Engineer: The target is an SRPBCC domain-containing protein from Sphingorhabdus: MKISTEVLITASLSKVWGALVDFPRYRSWHPLVEIEGTAKEGADVEYYYRSNSEAPSGMSMTARITKLEPVREMVLEFGVRGFANIEERYLLLREGTHVRLVHSANLKGLLPFIGARLFRKRLIEKFQLPIDRLSHHLASKKQLPRSARKS

The starting design is a 68-residue minibinder: SLKELRDLIGVLSFMQFYLMDAFREAVEDSDGGEEEEEEIRAMARYLILMSAVLRRVIRAYERARRRQ

Predicted structure:
């Protein structure tokens, strides 16, 4: 079962990628999760679900970064193959002066499959929200060009 | 294995919280339509099932841990 959302972001590839791999700063744009660990292919990282606005939940799960192609793609895998497995993907595509960010998941296993089918509309909304927030966050962080600053 | 059971607990627990929030939102947005209410009941039944599965996995994990 696949879920996929996307957004067009007015920012450079390097700025979008920088935000995606800067796990300590996820709190500034990602409404649902925080990630603890190093953005490196093959690394295990800890995903924390944020259950309220005042503090993140103590609930966590281990994710493994199975692919990390700088300025292009990050893939994380959760759970156990054959039982309950989720593969989350971020993909960056240049489209003219914009970046298309694709945020998707592949949910495998009988229980995740049934859940994704029943909750499909709500899951799409929950996958869309973070990348919309990232788009807004990066637009608000525009800075003056260096040549505009007078010494 | 003990690692596999822990990883399974992690993903199932995270899914439960994620989907519970989705369920709450569905209830809050409902205007009482018959089809929508049936979908909400199906969501609730699924969450109860997930809870039961999660409890069984946790018990299996604790049994395996005590053997080590």
């Amino acid at each position: 079962m696949k879920i996929s959302t996307e957004v067009l972001i007015t920012a450079s590839l390097s700025k979008v990628w920088g935000a995606l791999v800067d796990f300590p700063r996820y709190r500034s744009w990602h409404p649902l999760v925080e990630i603890e660990g190093t953005a490196k292919e093959g690394a295990d990282v800890e995903y924390y679900y944020r259950s309220n606005s005042e503090a993140p939940s103590g609930m966590s799960m281990t994710a493994r970064i199975t692919k990390l192609e700088p300025v292009r793609e990050m893939v994380l895998e959760f759970g156990v193959r054959g039982f309950a497995n989720i593969e989350e993907r971020y993909l960056l595509l240049r489209e003219g002066t914009h970046v298309r960010l694709v945020h998707s998941a592949n949910l495998k296993g009988l229980l995740p499959f049934i859940g994704a089918r029943l909750f499909r509309k709500r899951l799409i909304e929950k996958f869309q929200l973070p990348i919309d927030r990232l788009s807004h966050h990066l637009a608000s962080k525009k800075q003056l060009p260096r040549s505009a600053r007078k010494s | 294995s003990l690692k596999e059971l822990r990883d399974l607990i992690g993903v199932l627990s995270f899914m439960q919280f994620y989907l519970m929030d989705a369920f709450r939102e569905a209830v809050e947005d409902s205007d009482g339509g018959e089809e929508e209410e049936e979908e909400i009941r199906a969501m609730a039944r699924y969450l109860i099932l997930m809870s039961a599965v999660l409890r069984r996995v946790i018990r299996a994990y604790e049994r395996a841990r005590r053997r080590q």

Where do they meet?

Analyst: Two binder helices cover a largely hydrophobic target surface, including Tyr49, Met61 and Ile86 on strands and Leu111, Phe119 and Leu123 in helices, with charged Arg122, Glu125 and Lys126 alongside. Every structure and effect described here is computed, not measured.

Engineer: Our reference, the best design so far, is initially the starting one. The first mutant changes binder leucine 12 to isoleucine, glutamate 25 to arginine and tyrosine 46 to lysine. Leu12 grazes target Ala84 and Leu111, Glu25 pairs with target Lys126, and Tyr46 lies along the target's Leu111 to Phe119 stretch, hydrogen-bonding to Leu111's backbone. Is predicted binding tighter or looser?

Analyst: Looser. Ile12 and Arg25 make no lasting contact, while Lys46 bonds to the target's Phe113 backbone but leaves Leu111 and Phe119. Losing either the ring or the salt bridge could be responsible.

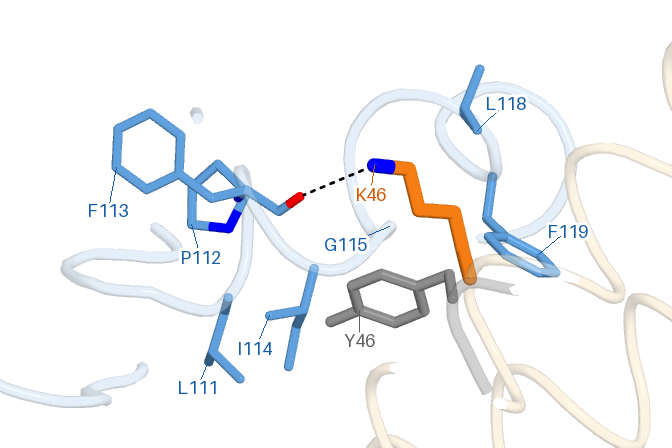
Tyrosine 46 to lysine, with the old side chain gray, the new one orange, and target residues including Leu111, Phe113 and Phe119 blue. These views use one predicted model apiece and draw its polar contacts as dashes; only those that persist from model to model count as bonds in the text.

Engineer: Binder Ala26 just reaches target Arg122. What happens with alanine 26 to aspartate?

Analyst: Predicted binding stays about level. Asp26 and binder Glu25 both gain salt bridges to Arg122, perhaps only repaying the cost of shedding water.

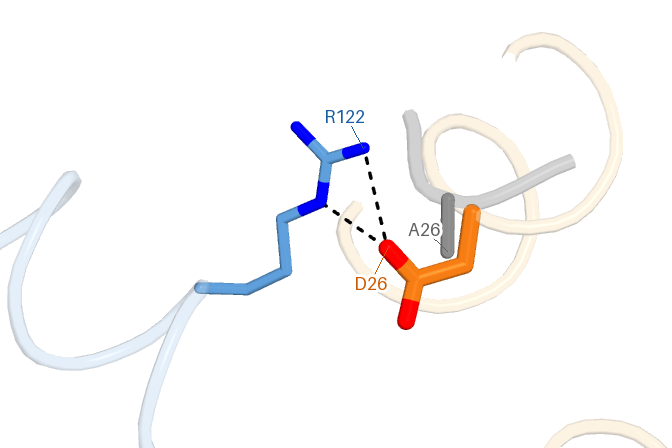
Alanine 26 to aspartate, beside target Arg122.

Engineer: Take phenylalanine 17 to methionine, phenylalanine 23 to serine and methionine 43 to arginine. Phe17 rests on target Tyr49 and Met59, while Phe23 skims target Phe119 and Met43 sits against it. Is binding impaired?

Analyst: No, it's predicted to be preserved. Met17 keeps only Tyr49, Ser23 and Arg43 contact Phe119, and Arg43 hydrogen-bonds to the target's Leu118 backbone. Gains and losses may cancel.

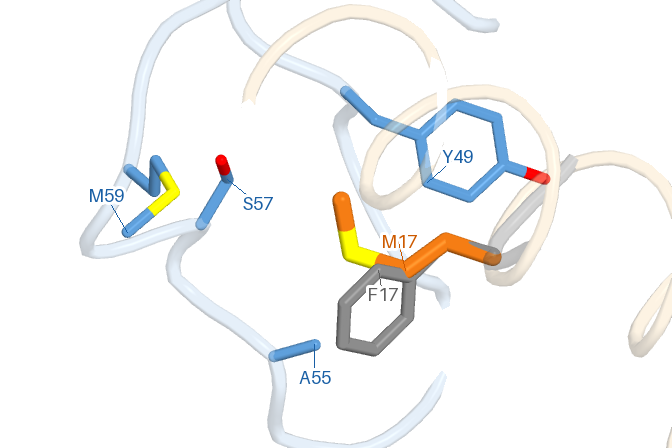
Phenylalanine 17 to methionine, near target Tyr49 and Met59.

Engineer: Does methionine 43 to isoleucine, at that same contact with target Phe119, give a tighter or looser binder?

Analyst: Much looser, by prediction. Ile43 still touches Phe119, but binder Met15, Tyr18 and Leu19 each lose a contact. The beta-branched side chain may shift how the helices sit.

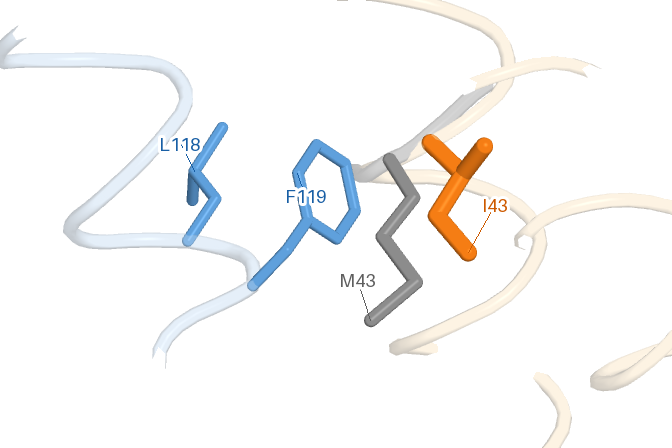
Methionine 43 to isoleucine, with target Leu118 and Phe119.

Engineer: What does phenylalanine 23 to tyrosine do, where the ring skims target Phe119?

Analyst: Binding is expected to stay level. The contact remains marginal, so the hydroxyl seems to add little.

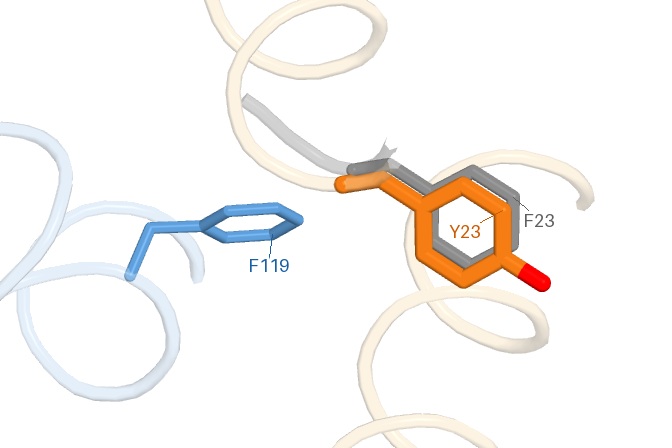
Phenylalanine 23 to tyrosine, near target Phe119.

Engineer: Binder Leu47 leans on target Phe119. Does leucine 47 to phenylalanine impair binding?

Analyst: No, modelled binding holds. Phe47 keeps that partner, suggesting either hydrophobic side chain serves.

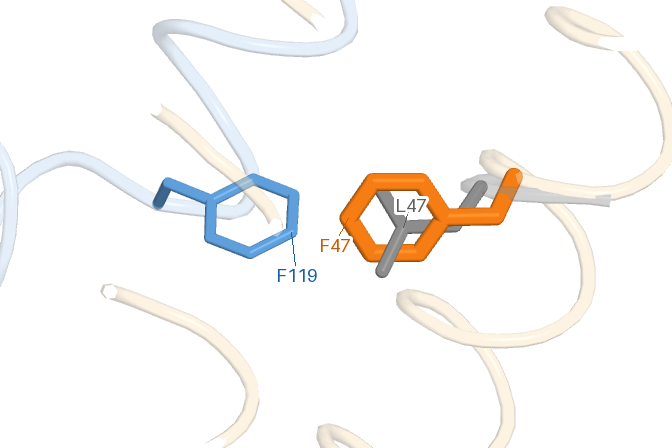
Leucine 47 to phenylalanine, against target Phe119.

Engineer: Binder Val11 nestles among target Met61, Phe78, Gly79 and Ile86. Is the valine 11 to alanine mutant tighter or looser?

Analyst: Neither; predicted affinity roughly matches the reference. Ala11 only brushes Met61 and Gly79, and the contacts don't explain why that costs so little.

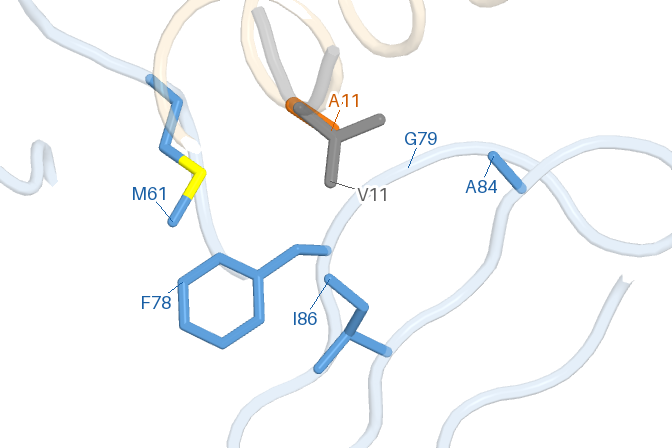
Valine 11 to alanine, among target Met61, Phe78, Gly79 and Ile86.

Engineer: Binder Ala22 sits against target Phe119 and Arg122. What happens with alanine 22 to aspartate?

Analyst: Predicted binding deteriorates. Asp22 gains a salt bridge to target Lys126, but binder Glu25 loses its own, and binder Tyr18 leaves target Tyr49. A carboxylate probably fits poorly against Phe119's ring.

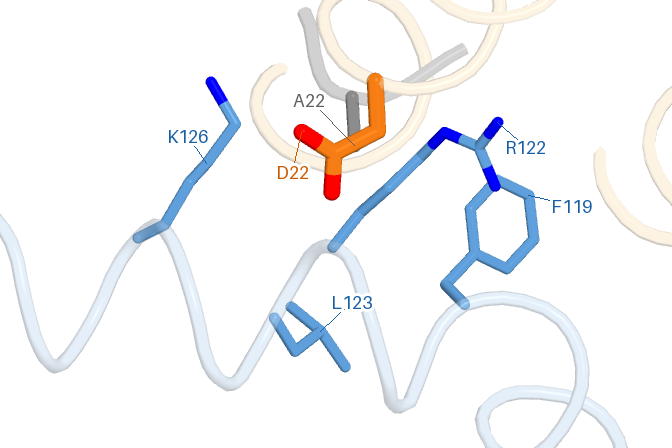
Alanine 22 to aspartate, with target Phe119, Arg122 and Lys126.

Engineer: Binder Leu19 touches target Phe119 and Leu123. Is binding impaired by leucine 19 to phenylalanine?

Analyst: Not at all; it's predicted to be enhanced. Phe19 keeps both partners and reaches target Gly115, so the larger ring likely fills this hydrophobic patch better. This mutant becomes the reference.

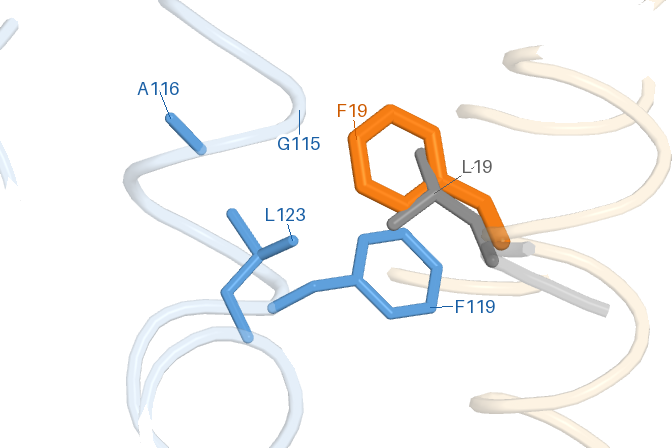
Leucine 19 to phenylalanine, with target Gly115, Phe119 and Leu123.

Engineer: Next come leucine 8 to proline, phenylalanine 19 to tyrosine and tyrosine 46 to histidine. Leu8 touches target Phe83, Phe19 covers that patch, and Tyr46 bonds to target Leu111. Tighter or looser?

Analyst: Far looser in the prediction. Pro8 contacts target Val80 instead, Tyr19 loses target Gly115, and His46 lacks the backbone bond. Proline may also distort the first helix, but these effects can't be separated.

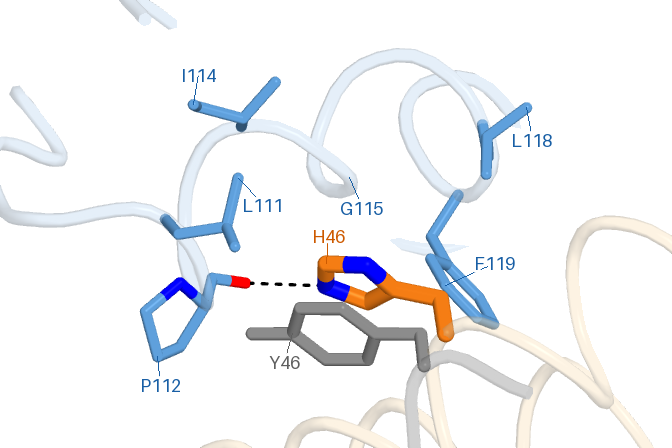
Tyrosine 46 to histidine, with target Leu111, Gly115, Leu118 and Phe119.

Engineer: What happens with tyrosine 46 to isoleucine alone, replacing the ring bonded to target Leu111?

Analyst: Computed binding weakens. Ile46 keeps target Ile114, Gly115, Leu118 and Phe119 but loses Leu111 entirely. Tyrosine's reach and hydroxyl probably both matter.

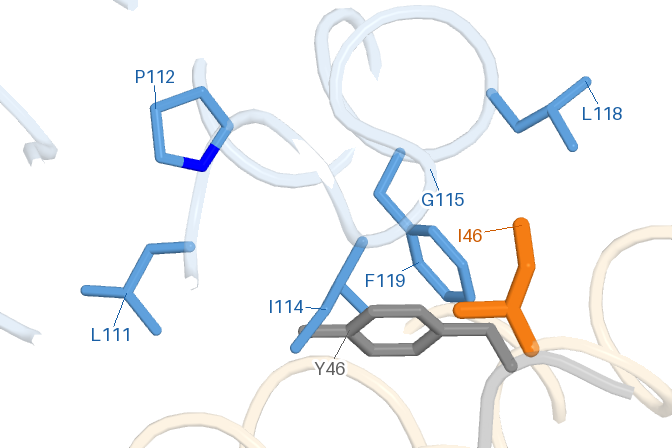
Tyrosine 46 to isoleucine, with target Leu111, Ile114, Leu118 and Phe119.

Engineer: Consider serine 13 to tyrosine, phenylalanine 19 to threonine and alanine 22 to aspartate. Ser13 meets target Met59, Phe19 spans target Gly115, Phe119 and Leu123, and Ala22 touches target Phe119, Arg122 and Lys126. Is binding impaired?

Analyst: Yes, severely, by prediction. Tyr13 keeps Met59 and Asp22 pairs with Lys126, but Thr19 retains only Phe119. Lost hydrophobic bulk plausibly compounds the penalty aspartate brings alone.

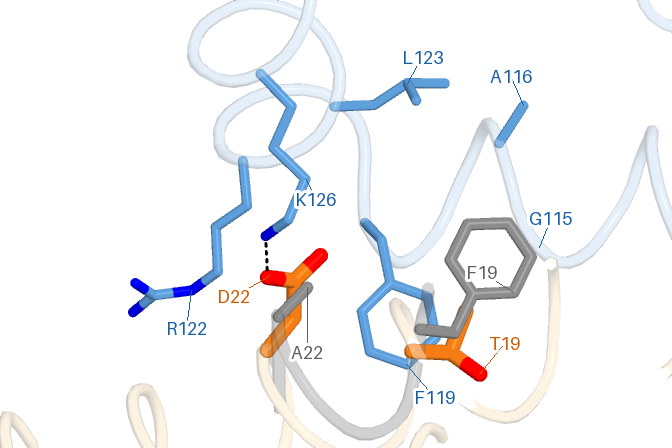
Alanine 22 to aspartate and phenylalanine 19 to threonine, with target Gly115, Phe119, Leu123 and Lys126.

Engineer: How about alanine 22 to glutamine, arginine 24 to threonine and tyrosine 46 to leucine? Ala22 and Tyr46 sit as before, and Arg24 grazes target Ser53. Tighter or looser?

Analyst: Looser, as modelled. Gln22 loses target Arg122, Thr24 has no stable partner, and Leu46 holds only target Ile114 and Leu118. Removing the tyrosine is a likely contributor, though it isn't isolated here.

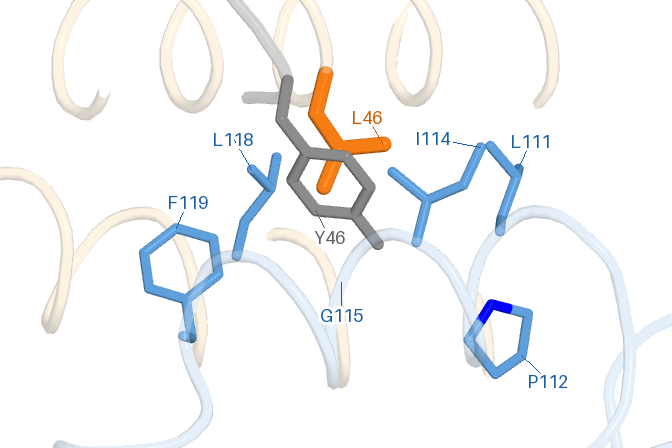
Tyrosine 46 to leucine, with target Leu111, Ile114, Leu118 and Phe119.

Engineer: Binder Tyr18 lies against target Tyr49, Leu123, Lys126 and Phe127. What happens with tyrosine 18 to glutamine?

Analyst: Predicted binding improves. Gln18 gives up the ring's packing and hydrogen-bonds to Lys126, while binder Phe14 gains target Ile86. A slimmer polar group may suit the lysine and let the helix settle differently. This is the new reference, with Phe19 retained.

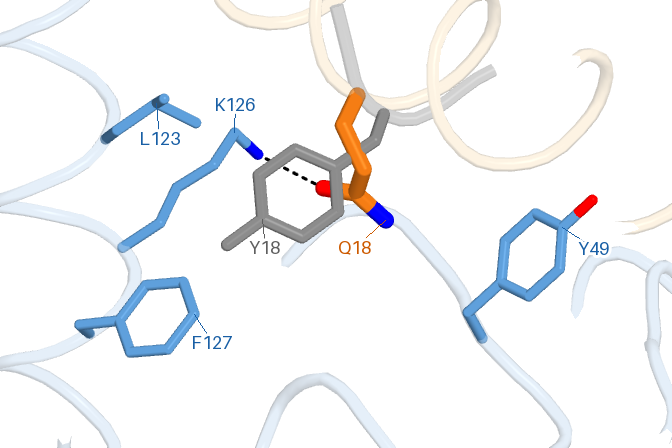
Tyrosine 18 to glutamine, with target Tyr49, Leu123, Lys126 and Phe127.

Engineer: Binder Glu25 lies near the like charge of target Glu125. Does glutamate 25 to aspartate impair binding?

Analyst: No, it's expected to be preserved. Asp25 avoids Glu125 and only brushes target Arg122, suggesting the repulsion is minor. The reference keeps glutamate.

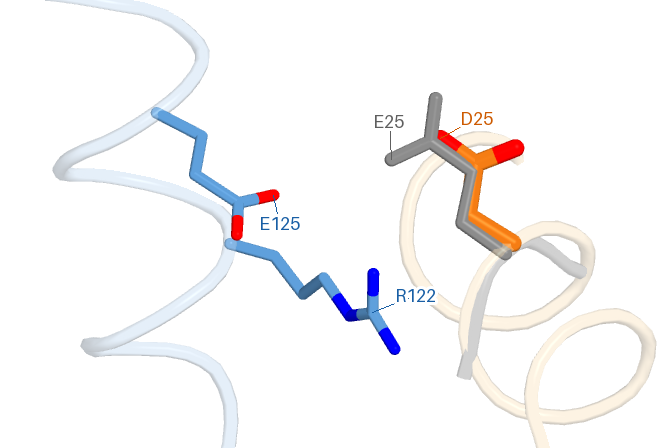
Glutamate 25 to aspartate, near target Arg122 and Glu125.

Engineer: Now take glutamate 4 to arginine, alanine 26 to aspartate and methionine 43 to glutamine. The old residues touch target Val80, Arg122 (lightly) and Phe119, respectively. Tighter or looser?

Analyst: Tighter, by prediction, so all three are kept. Arg4 stays on Val80, Asp26 forms a salt bridge with Arg122, and Gln43 holds Phe119 while hydrogen-bonding to the target's Leu118 backbone. The polar contacts may help, but Asp26 alone is neutral in the starting design, as is the mutant whose Arg43 makes that backbone bond, so no single substitution earns the credit.

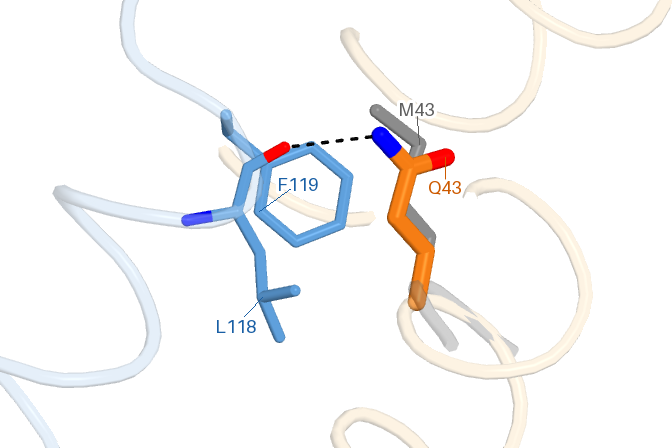
Methionine 43 to glutamine, with target Leu118 and Phe119.

Engineer: Which design is best overall?

Analyst: That mutant, carrying Arg4, Gln18, Phe19, Asp26 and Gln43. It is predicted to bind far better than the start, with a confidently modelled interface: SLKRLRDLIGVLSFMQFQFMDAFREDVEDSDGGEEEEEEIRAQARYLILMSAVLRRVIRAYERARRRQ

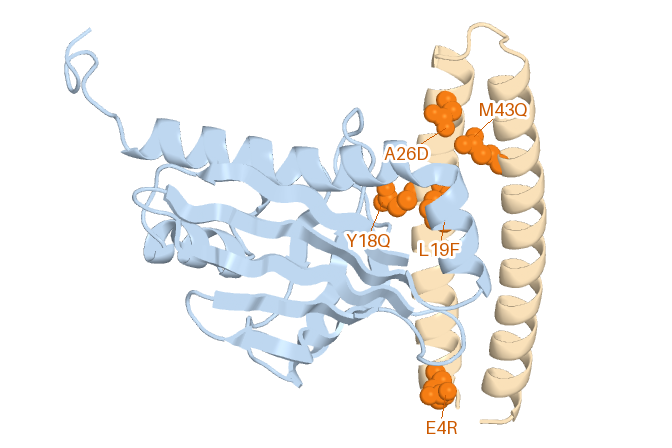
The final complex, with the target pale blue, the binder pale orange and side chains that differ from the start as orange spheres.

Engineer: What does this target want from a binder?

Analyst: The predictions favor aromatic side chains against the target's helical Leu111 to Leu123 surface: phenylalanine at binder position 19, and tyrosine at 46 with its backbone hydrogen bond. Binder Phe14, Met15 and Phe17 cover the strand side, though none is varied alone. Toward target Lys126 and Arg122, they favor glutamine at 18 and a small alanine at 22, with binder acids at 21, 25, 26 and 29 supplying salt bridges. Arg4, Asp26 and Gln43 are supported only as a group, and positions 11, 23, 25 and 47 tolerate modest changes. The predictions argue against replacing Tyr46, placing isoleucine at 43, or putting aspartate at 22, even though it forms a salt bridge.